The target is a bacterial DUF3303 domain-containing protein.

Target sequence: MLYMIIERFHPHQLRTLYQRFDEKGRMLPEGVRYINSWIDENVTVCYQVMESESIEQLQEWVGRWNDLADFEIIPLITSAQAKEKVLGGK

Starting minibinder: SEQLREKLIEKAEQKIPLLMKKQEQAIATARKKIKNKKEQRKAIAQIVQYFTKDIKAVRRVLDYLLQQ

A model of the two together, with the target as the first chain:
């Protein structure tokens, strides 16, 4: 299942965050796959798409980074799935 | 005083790594004690949510002290 992860950096912790990333990578738990991410030009928010077997595995991943940023995890569906959800059965 | 403020900043900065370590220990215990994979994932997620709340609270105090 796909998830959007909105990661809001603590500005005083940016250097520490990138040092940990350089040293240890993303530290993804089993069953979680990185798809892509984008960061605003001022480096305040990261918008990440991940595939995961469960939301709980993403919460585990958050626990490796929750000292450096605030996280929101949003389950995603496709536009076709959204259309069926809203209009399904007519 | 400035010396008191600096002491409180130091205490807050030290608290965050301690909370991260306690979180890691609680997760390790859950992995050892809970054999059902689905329940284990749920327990770990709850542990992280609990410690995230505490870490965020310390972070707010630290941010306030640094703005003075």
């Amino acid at each position: 299942m796909l998830y959007m992860i909105i990661e809001r950096f603590h500005p005083h912790q940016l250097r520490t965050l990138y040092q940990r990333f350089d040293e240890k990578g993303r530290m993804l738990p089993e069953g979680v796959r990185y798809i892509n991410s984008w960061i605003d030009e001022n480096v305040t928010v990261c918008y990440q798409v991940m595939e995961s077997e469960s939301i709980e595995q993403l919460q585990e991943w958050v626990g490796r980074w929750n000292d450096l940023a605030d996280f929101e995890i949003i389950p995603l569906i496709t536009s076709a799935q959204a259309k069926e959800k809203v209009l399904g059965g007519k | 005083s400035e010396q008191l403020r600096e002491k409180l900043i130091e205490k807050a900065e030290q608290k965050i790594p301690l909370l991260m370590k306690k979180q890691e220990q609680a997760i390790a215990t859950a992995r050892k004690k809970i054999k059902n994979k689905k329940e284990q994932r749920k327990a770990i997620a709850q542990i992280v949510q609990y410690f995230t709340k505490d870490i965020k609270a310390v972070r707010r105090v630290l941010d306030y002290l640094l703005q003075q």

All structures and binding changes described here come from computational predictions rather than lab measurements.

## Trial 1: Positions 16, 48 and 59

The first mutations are I16→Y/V48→T/R59→Q. In binder helix 1, I16 grazes the target's D67. In helix 2, V48 rests against target Q59, V62 and G63, while R59 contacts target H10 and Q13 and hydrogen-bonds to the D67 backbone.

Predicted affinity decreases sharply, so the starting sequence remains the working design. The variant cannot be placed reliably on the target. A hydroxyl in valine's snug site could be costly, as could losing arginine's reach, but these effects cannot be separated.

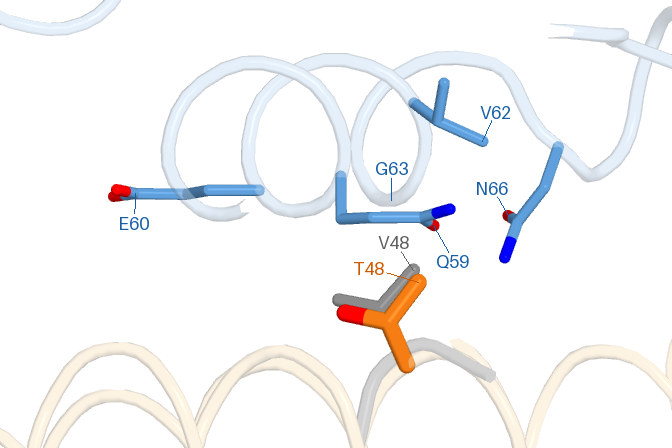
V48→T overlaid on the earlier pose, with the old side chain gray, the new one orange, and target Q59, E60, V62, G63 and N66 blue. In every panel, a dashed line is a polar contact in that particular model; the description keeps to bonds found in a majority of the models.

## Trial 2: Two charged side chains

In E6→Q/R41→H, binder E6 in helix 1 has no lasting target contact. R41, in helix 2, forms a salt bridge with target E53 and leans on Q57.

The pair is predicted to improve binding and joins the working design. H41 keeps the Q57 contact but loses the salt bridge, and Q6 stays off the interface. The contacts do not explain the gain, though they suggest the bridge is dispensable.

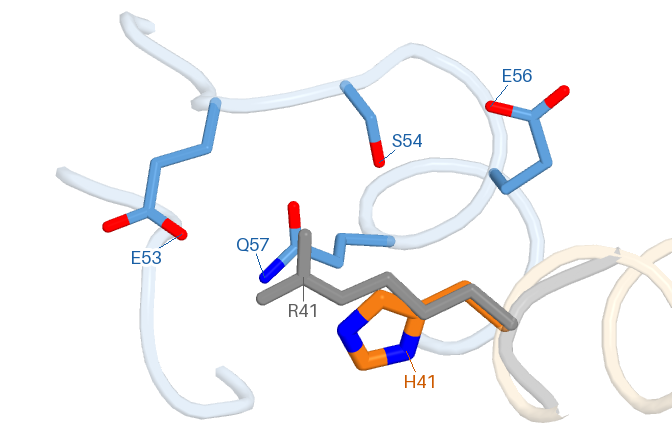
R41→H beside target E53, S54, E56 and Q57.

## Trial 3: Both helices and the loop

K15→M/N36→S/Q67→D alters helix 1, the loop and helix 2, respectively. None of the original residues steadily touches the target.

This is a much poorer predicted binder, with no dependable bound position, and it is dropped. The contacts offer no explanation, although an effect on the binder's own fold is possible.

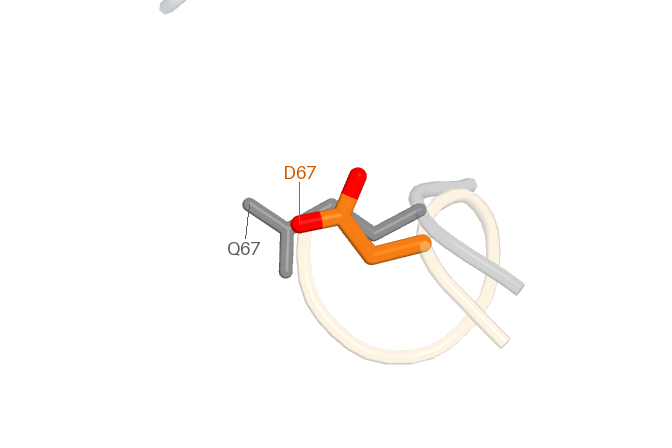
Binder Q67→D overlaid on the earlier pose, with no target residue close enough to show.

## Trial 4: Positions 33, 50 and 54

K33→Q/Y50→T/D54→K also changes residues without steady target contacts, one in helix 1 and two in helix 2.

Predicted affinity increases, and all three are carried forward. The new side chains stay clear of the target, and binder R59 loses its contact with target Q13. Any benefit is probably indirect, perhaps because a slightly more positive binder suits this acid-rich site.

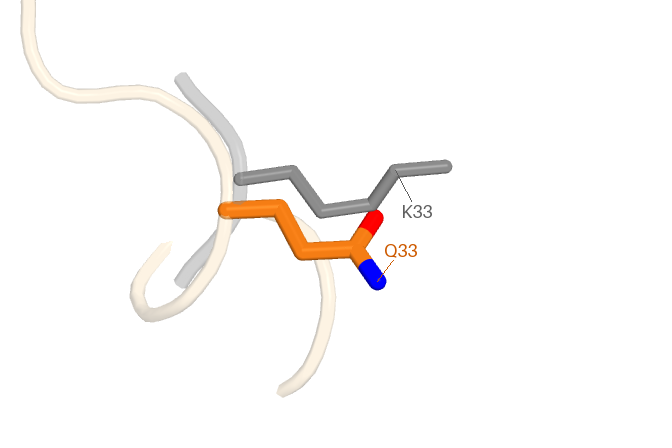
K33→Q, with no target residue near enough to draw.

## Trial 5: Two arginines and a leucine

Next comes R31→F/R59→E/L66→M. Binder R31, in helix 1, pairs with target E60 while sitting near the like-charged R64. R59 engages target H10 and the D67 backbone, and L66, late in helix 2, brushes target H12.

The result is a large predicted loss, with no convincing placement, and the working design stands. R59→E is a plausible culprit because it puts negative charge near target D67 and D70, though the other mutations may contribute.

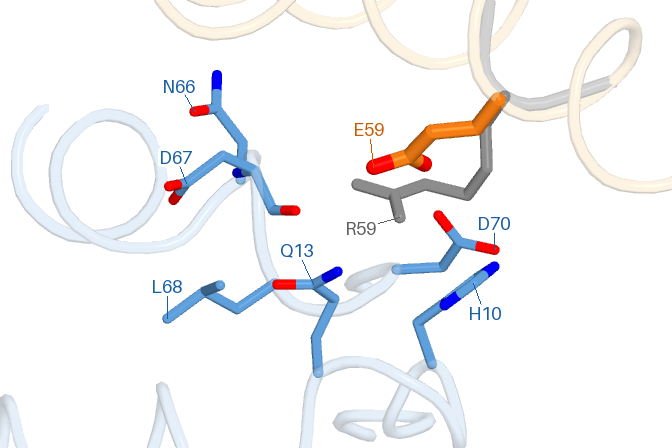
R59→E superimposed on the earlier pose, near target H10, Q13, D67 and D70.

## Trial 6: Positions 20, 23 and 63

M20→Q/Q23→L/D63→S changes both helices. In helix 1, M20 lies against target D67, while Q23 rests on target G63 and hydrogen-bonds to its backbone and to N66. In helix 2, D63 hydrogen-bonds to target H10.

The set is predicted to destabilize the complex severely and is discarded. Q20 gains hydrogen bonds to the target backbone at G63 and D67, and binder R59 gains one to H10. However, L23 only rests on G63, S63 lets go of H10, and binder V48 loses target V62. The new bonds apparently cannot offset the losses, which include the two hydrogen-bond partners of Q23.

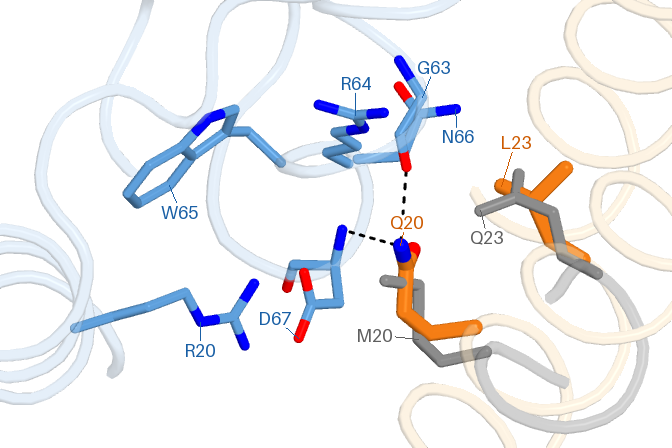
M20→Q/Q23→L with target R20, G63, R64, N66 and D67.

## Trial 7: Positions 17, 31 and 67

In P17→A/R31→K/Q67→D, only binder R31 starts with a steady partner, target E60, with R64 close by. P17 sits within helix 1 and Q67 at the end of helix 2.

The variant is a better predicted binder and becomes the working design. K31 keeps the salt bridge, and A17 makes no steady contact. The binder's new D67 touches and hydrogen-bonds to target H12, while R59 adds a hydrogen bond to target H10. These bonds may help, as may replacing a helix-disrupting proline. Q67→D was also in the rejected trial 3, so it does not guarantee a gain.

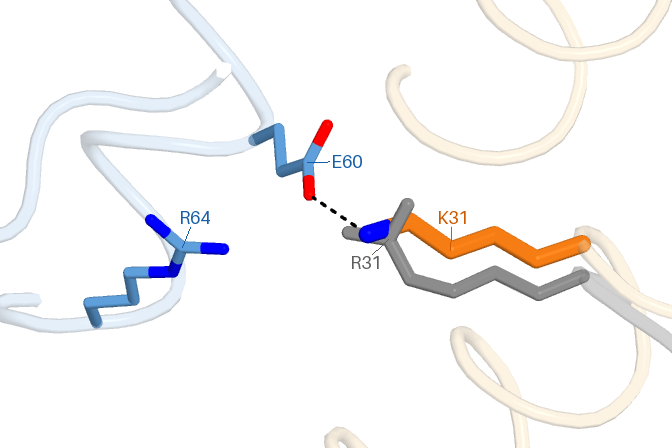
R31→K next to target E60 and R64.

## Trial 8: Two leucines

I16→L/A45→L replaces the isoleucine that grazes target D67 and a helix 2 alanine tucked against target E56 and Q59.

These mutations are predicted to impair binding and are not kept. L16 loses its light contact, while L45 retains both partners. Nearby contacts shift: binder K31, H41 and I44 gain some, K42 loses target E56, and farther away R59 loses its hydrogen bond to H10. The extra bulk at 45 may change how the helix sits.

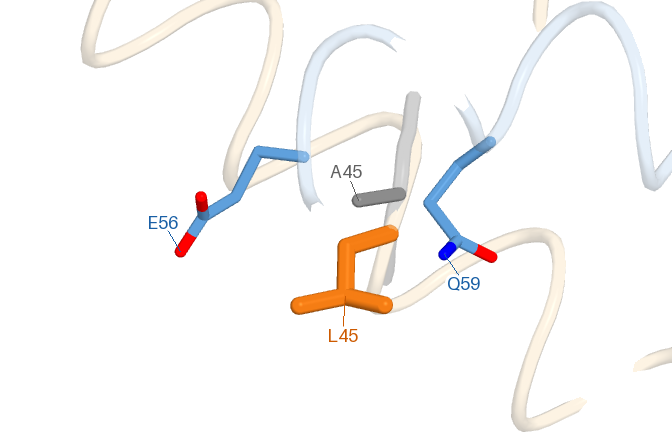
A45→L against target E56 and Q59.

## Trial 9: Along helix 1

With I16→V/Q23→M, the contacts at stake are I16's light touch on target D67 and Q23's hydrogen bonds to target G63 and N66.

Predicted affinity decreases, leaving the working design as it was. V16 still grazes D67, but M23 lies on G63 without either hydrogen bond. Binder V48 and I55 also lose contact with target V62 and N66, respectively. Together with trial 6, this suggests that glutamine's amide matters at 23.

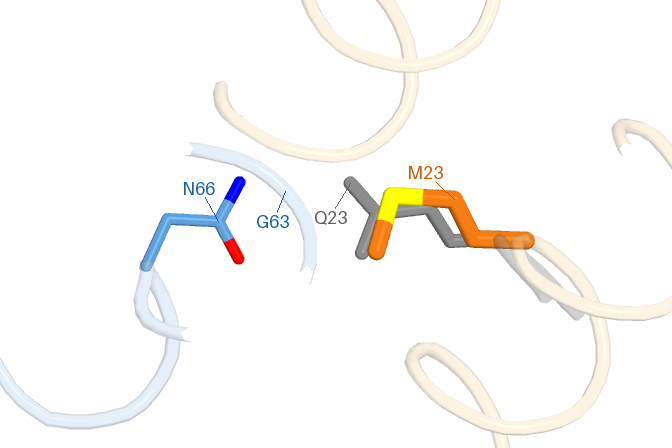
Q23→M beside target G63 and N66.

## Trial 10: Along helix 2

The mutations are I44→L/K56→I/R59→K. Binder I44 rests on target E60, K56 skims target D70, and R59 hydrogen-bonds to target H10 and the D67 backbone.

A large predicted loss rules this variant out. L44 keeps E60, while I56 makes no steady contact. K59 holds H10, trades the D67 backbone for those of target N66 and A69, and forms a salt bridge with D70. Extra contacts need not mean tighter predicted binding: arginine's particular geometry may matter, or the positive charge at 56.

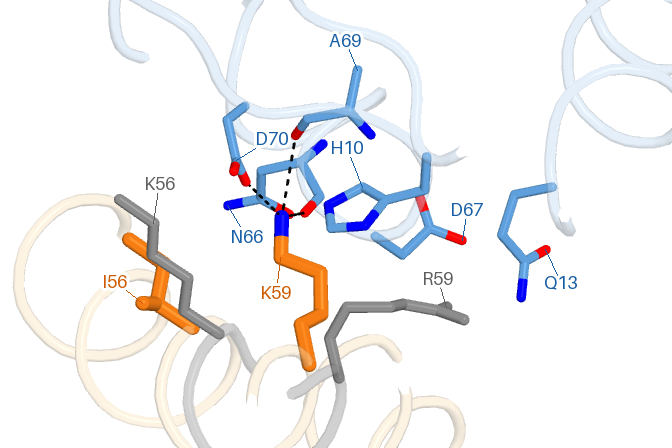
R59→K/K56→I among target H10, N66, D67, A69 and D70.

## Trial 11: Two aromatics and an alanine

M20→F/K31→A/D67→Y changes the binder residues that contact target D67, pair with target E60 and hydrogen-bond to target H12, respectively.

Predicted affinity is essentially unchanged, and the working design stays. F20 spreads across target R20, R64 and D67, A31 loses the salt bridge, and Y67 only skims target P11 and H12. Broader packing may balance the lost polar contacts, or those contacts may contribute little.

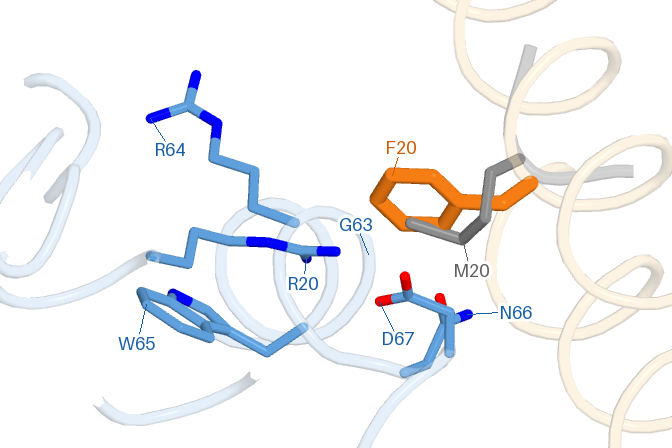
M20→F near target R20, R64 and D67.

## Trial 12: Positions 41, 51 and 67

H41→R/F51→Y/D67→Q restores two starting residues and adds a hydroxyl in helix 2. Binder H41 touches target Q57, F51 has no steady partner, and D67 bonds to target H12.

The variant is a comparable predicted binder and is not adopted. R41 regains the salt bridge with target E53, Q67 releases H12, and Y51 stays off the interface. Neither polar contact seems decisive, although their effects could cancel.

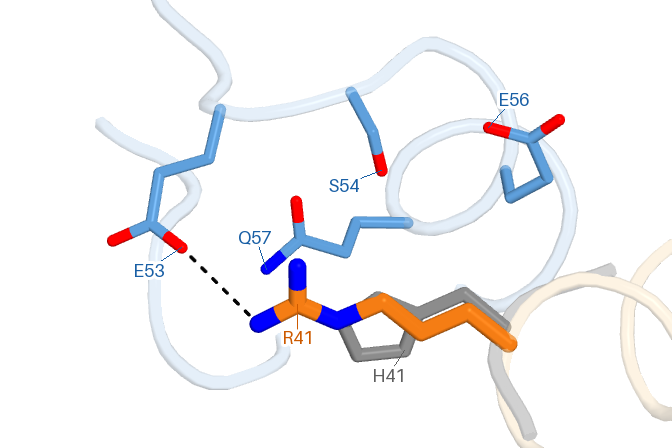
H41→R with target E53, S54, E56 and Q57.

## Trial 13: The middle of helix 2

In V48→T/F51→I/I55→E, binder V48 sits on target Q59, V62 and G63, and I55 on target N66 and D67. F51 lies between them without a steady target contact.

The combination is predicted to impair binding greatly and is set aside. No reliable complex emerges. Glutamate at 55 would likely repel target D67, and V48→T has now appeared in two large predicted losses, though never alone.

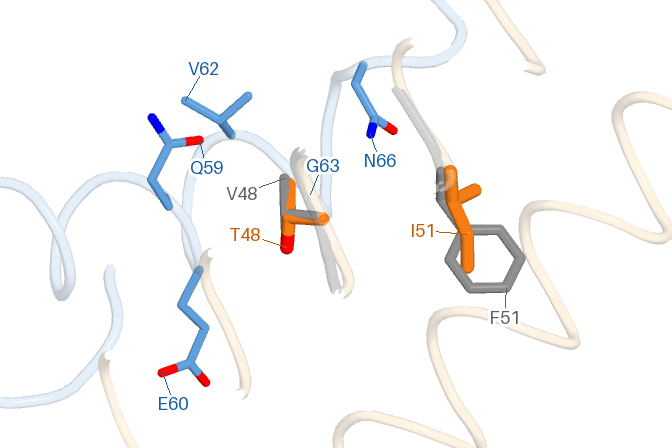
V48→T/F51→I laid over the earlier pose, near target Q59, V62, G63 and N66.

## Trial 14: Facing target N66

T52→E/I55→Y replaces a helix 2 threonine that hydrogen-bonds to target N66 and the isoleucine covering target N66 and D67.

Predicted affinity decreases steeply, and neither mutation is kept. The binder's position becomes uncertain, so its new contacts cannot be read. Both replacements are larger and may crowd a closely fitted patch.

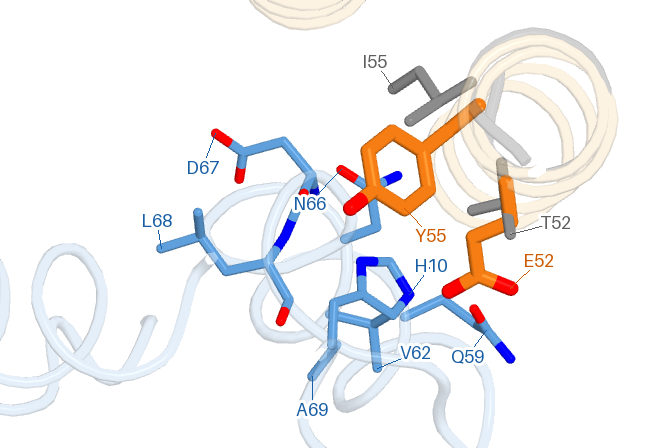
I55→Y/T52→E overlaid on the earlier pose, with target H10, V62, N66 and D67.

## Trial 15: Positions 23, 31 and 51

Q23→M/K31→L/F51→W involves binder Q23, bonded to target G63 and N66, and K31, paired with target E60. F51 has no lasting target contact.

This is a far poorer predicted binder, with no trustworthy placement, and the working design holds. Losing Q23's hydrogen bonds probably contributes. The drop exceeds that of trial 9, so leucine at 31 or bulky tryptophan at 51 may add to it.

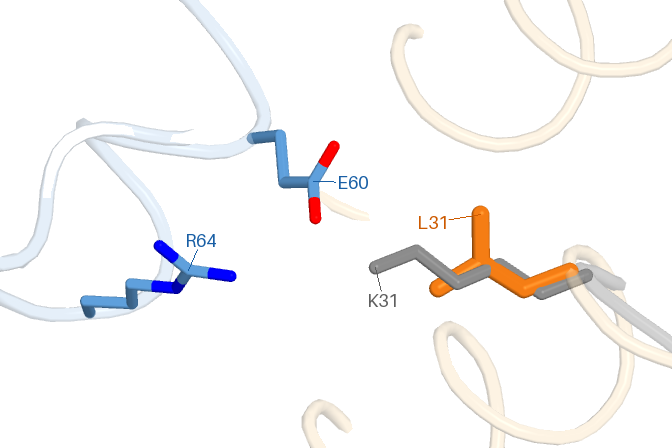
K31→L superimposed on the earlier pose, beside target E60 and R64.

## Trial 16: Positions 41, 49 and 54

H41→R/Q49→N/K54→L stays within helix 2. Binder H41 leans on target Q57, Q49 brushes target Q59, and K54 has no steady partner.

There is no clear predicted gain or loss, so the mutations are left behind. R41 again pairs with target E53, N49 still brushes Q59, and L54 stays clear, while binder R59 loses its hydrogen bond to H10. As in trial 12, restoring the salt bridge brings no evident net benefit.

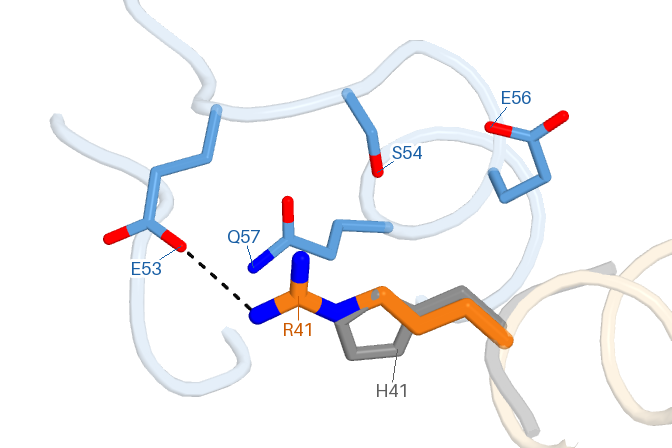
H41→R alongside target E53, S54, E56 and Q57.

## The final design

The best design comes from trial 7 and carries E6→Q/P17→A/R31→K/K33→Q/R41→H/Y50→T/D54→K/Q67→D. It is a far better predicted binder than the start, with a confidently modelled interface.

Final sequence: SEQLRQKLIEKAEQKIALLMKKQEQAIATAKKQIKNKKEQHKAIAQIVQTFTKKIKAVRRVLDYLLDQ

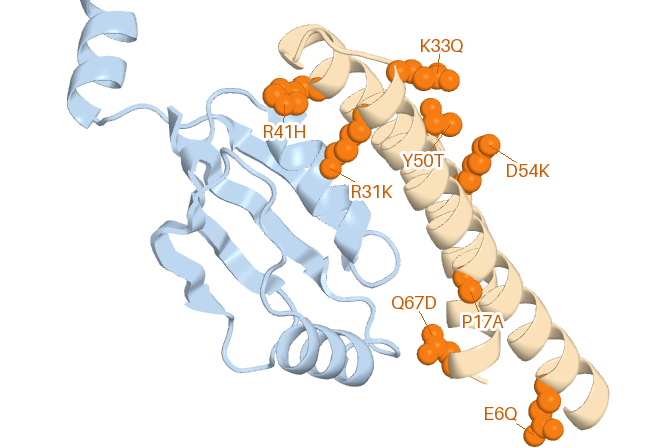
The final complex, with the target pale blue, the binder pale orange, and side chains that differ from the start as orange spheres.

## What this target wants

The predictions favor a close fit around target G63, N66 and D67. On the binder, that means glutamine at 23 to hydrogen-bond with G63 and N66, threonine at 52 to bond with N66, and compact hydrophobic residues at 45, 48 and 55. Arginine is favored at 59, where it links target H10 to the D67 backbone. Since every trial combined mutations, these assignments are inferences.

The edges look more forgiving. Binder position 20 accommodates methionine or phenylalanine, and 41 histidine or arginine. The salt bridges to target E53 and E60 and the hydrogen bond to H12 each appear replaceable.

The predictions argue against hydrophobic replacements at binder position 23, a polar group at 48, extra bulk at 45, 52 or 55, and acids at 55 or 59 near the target's aspartates. Every predicted gain comes from keeping the central residues and changing those at the rim or away from the interface, though trial 3 shows that even such changes need checking.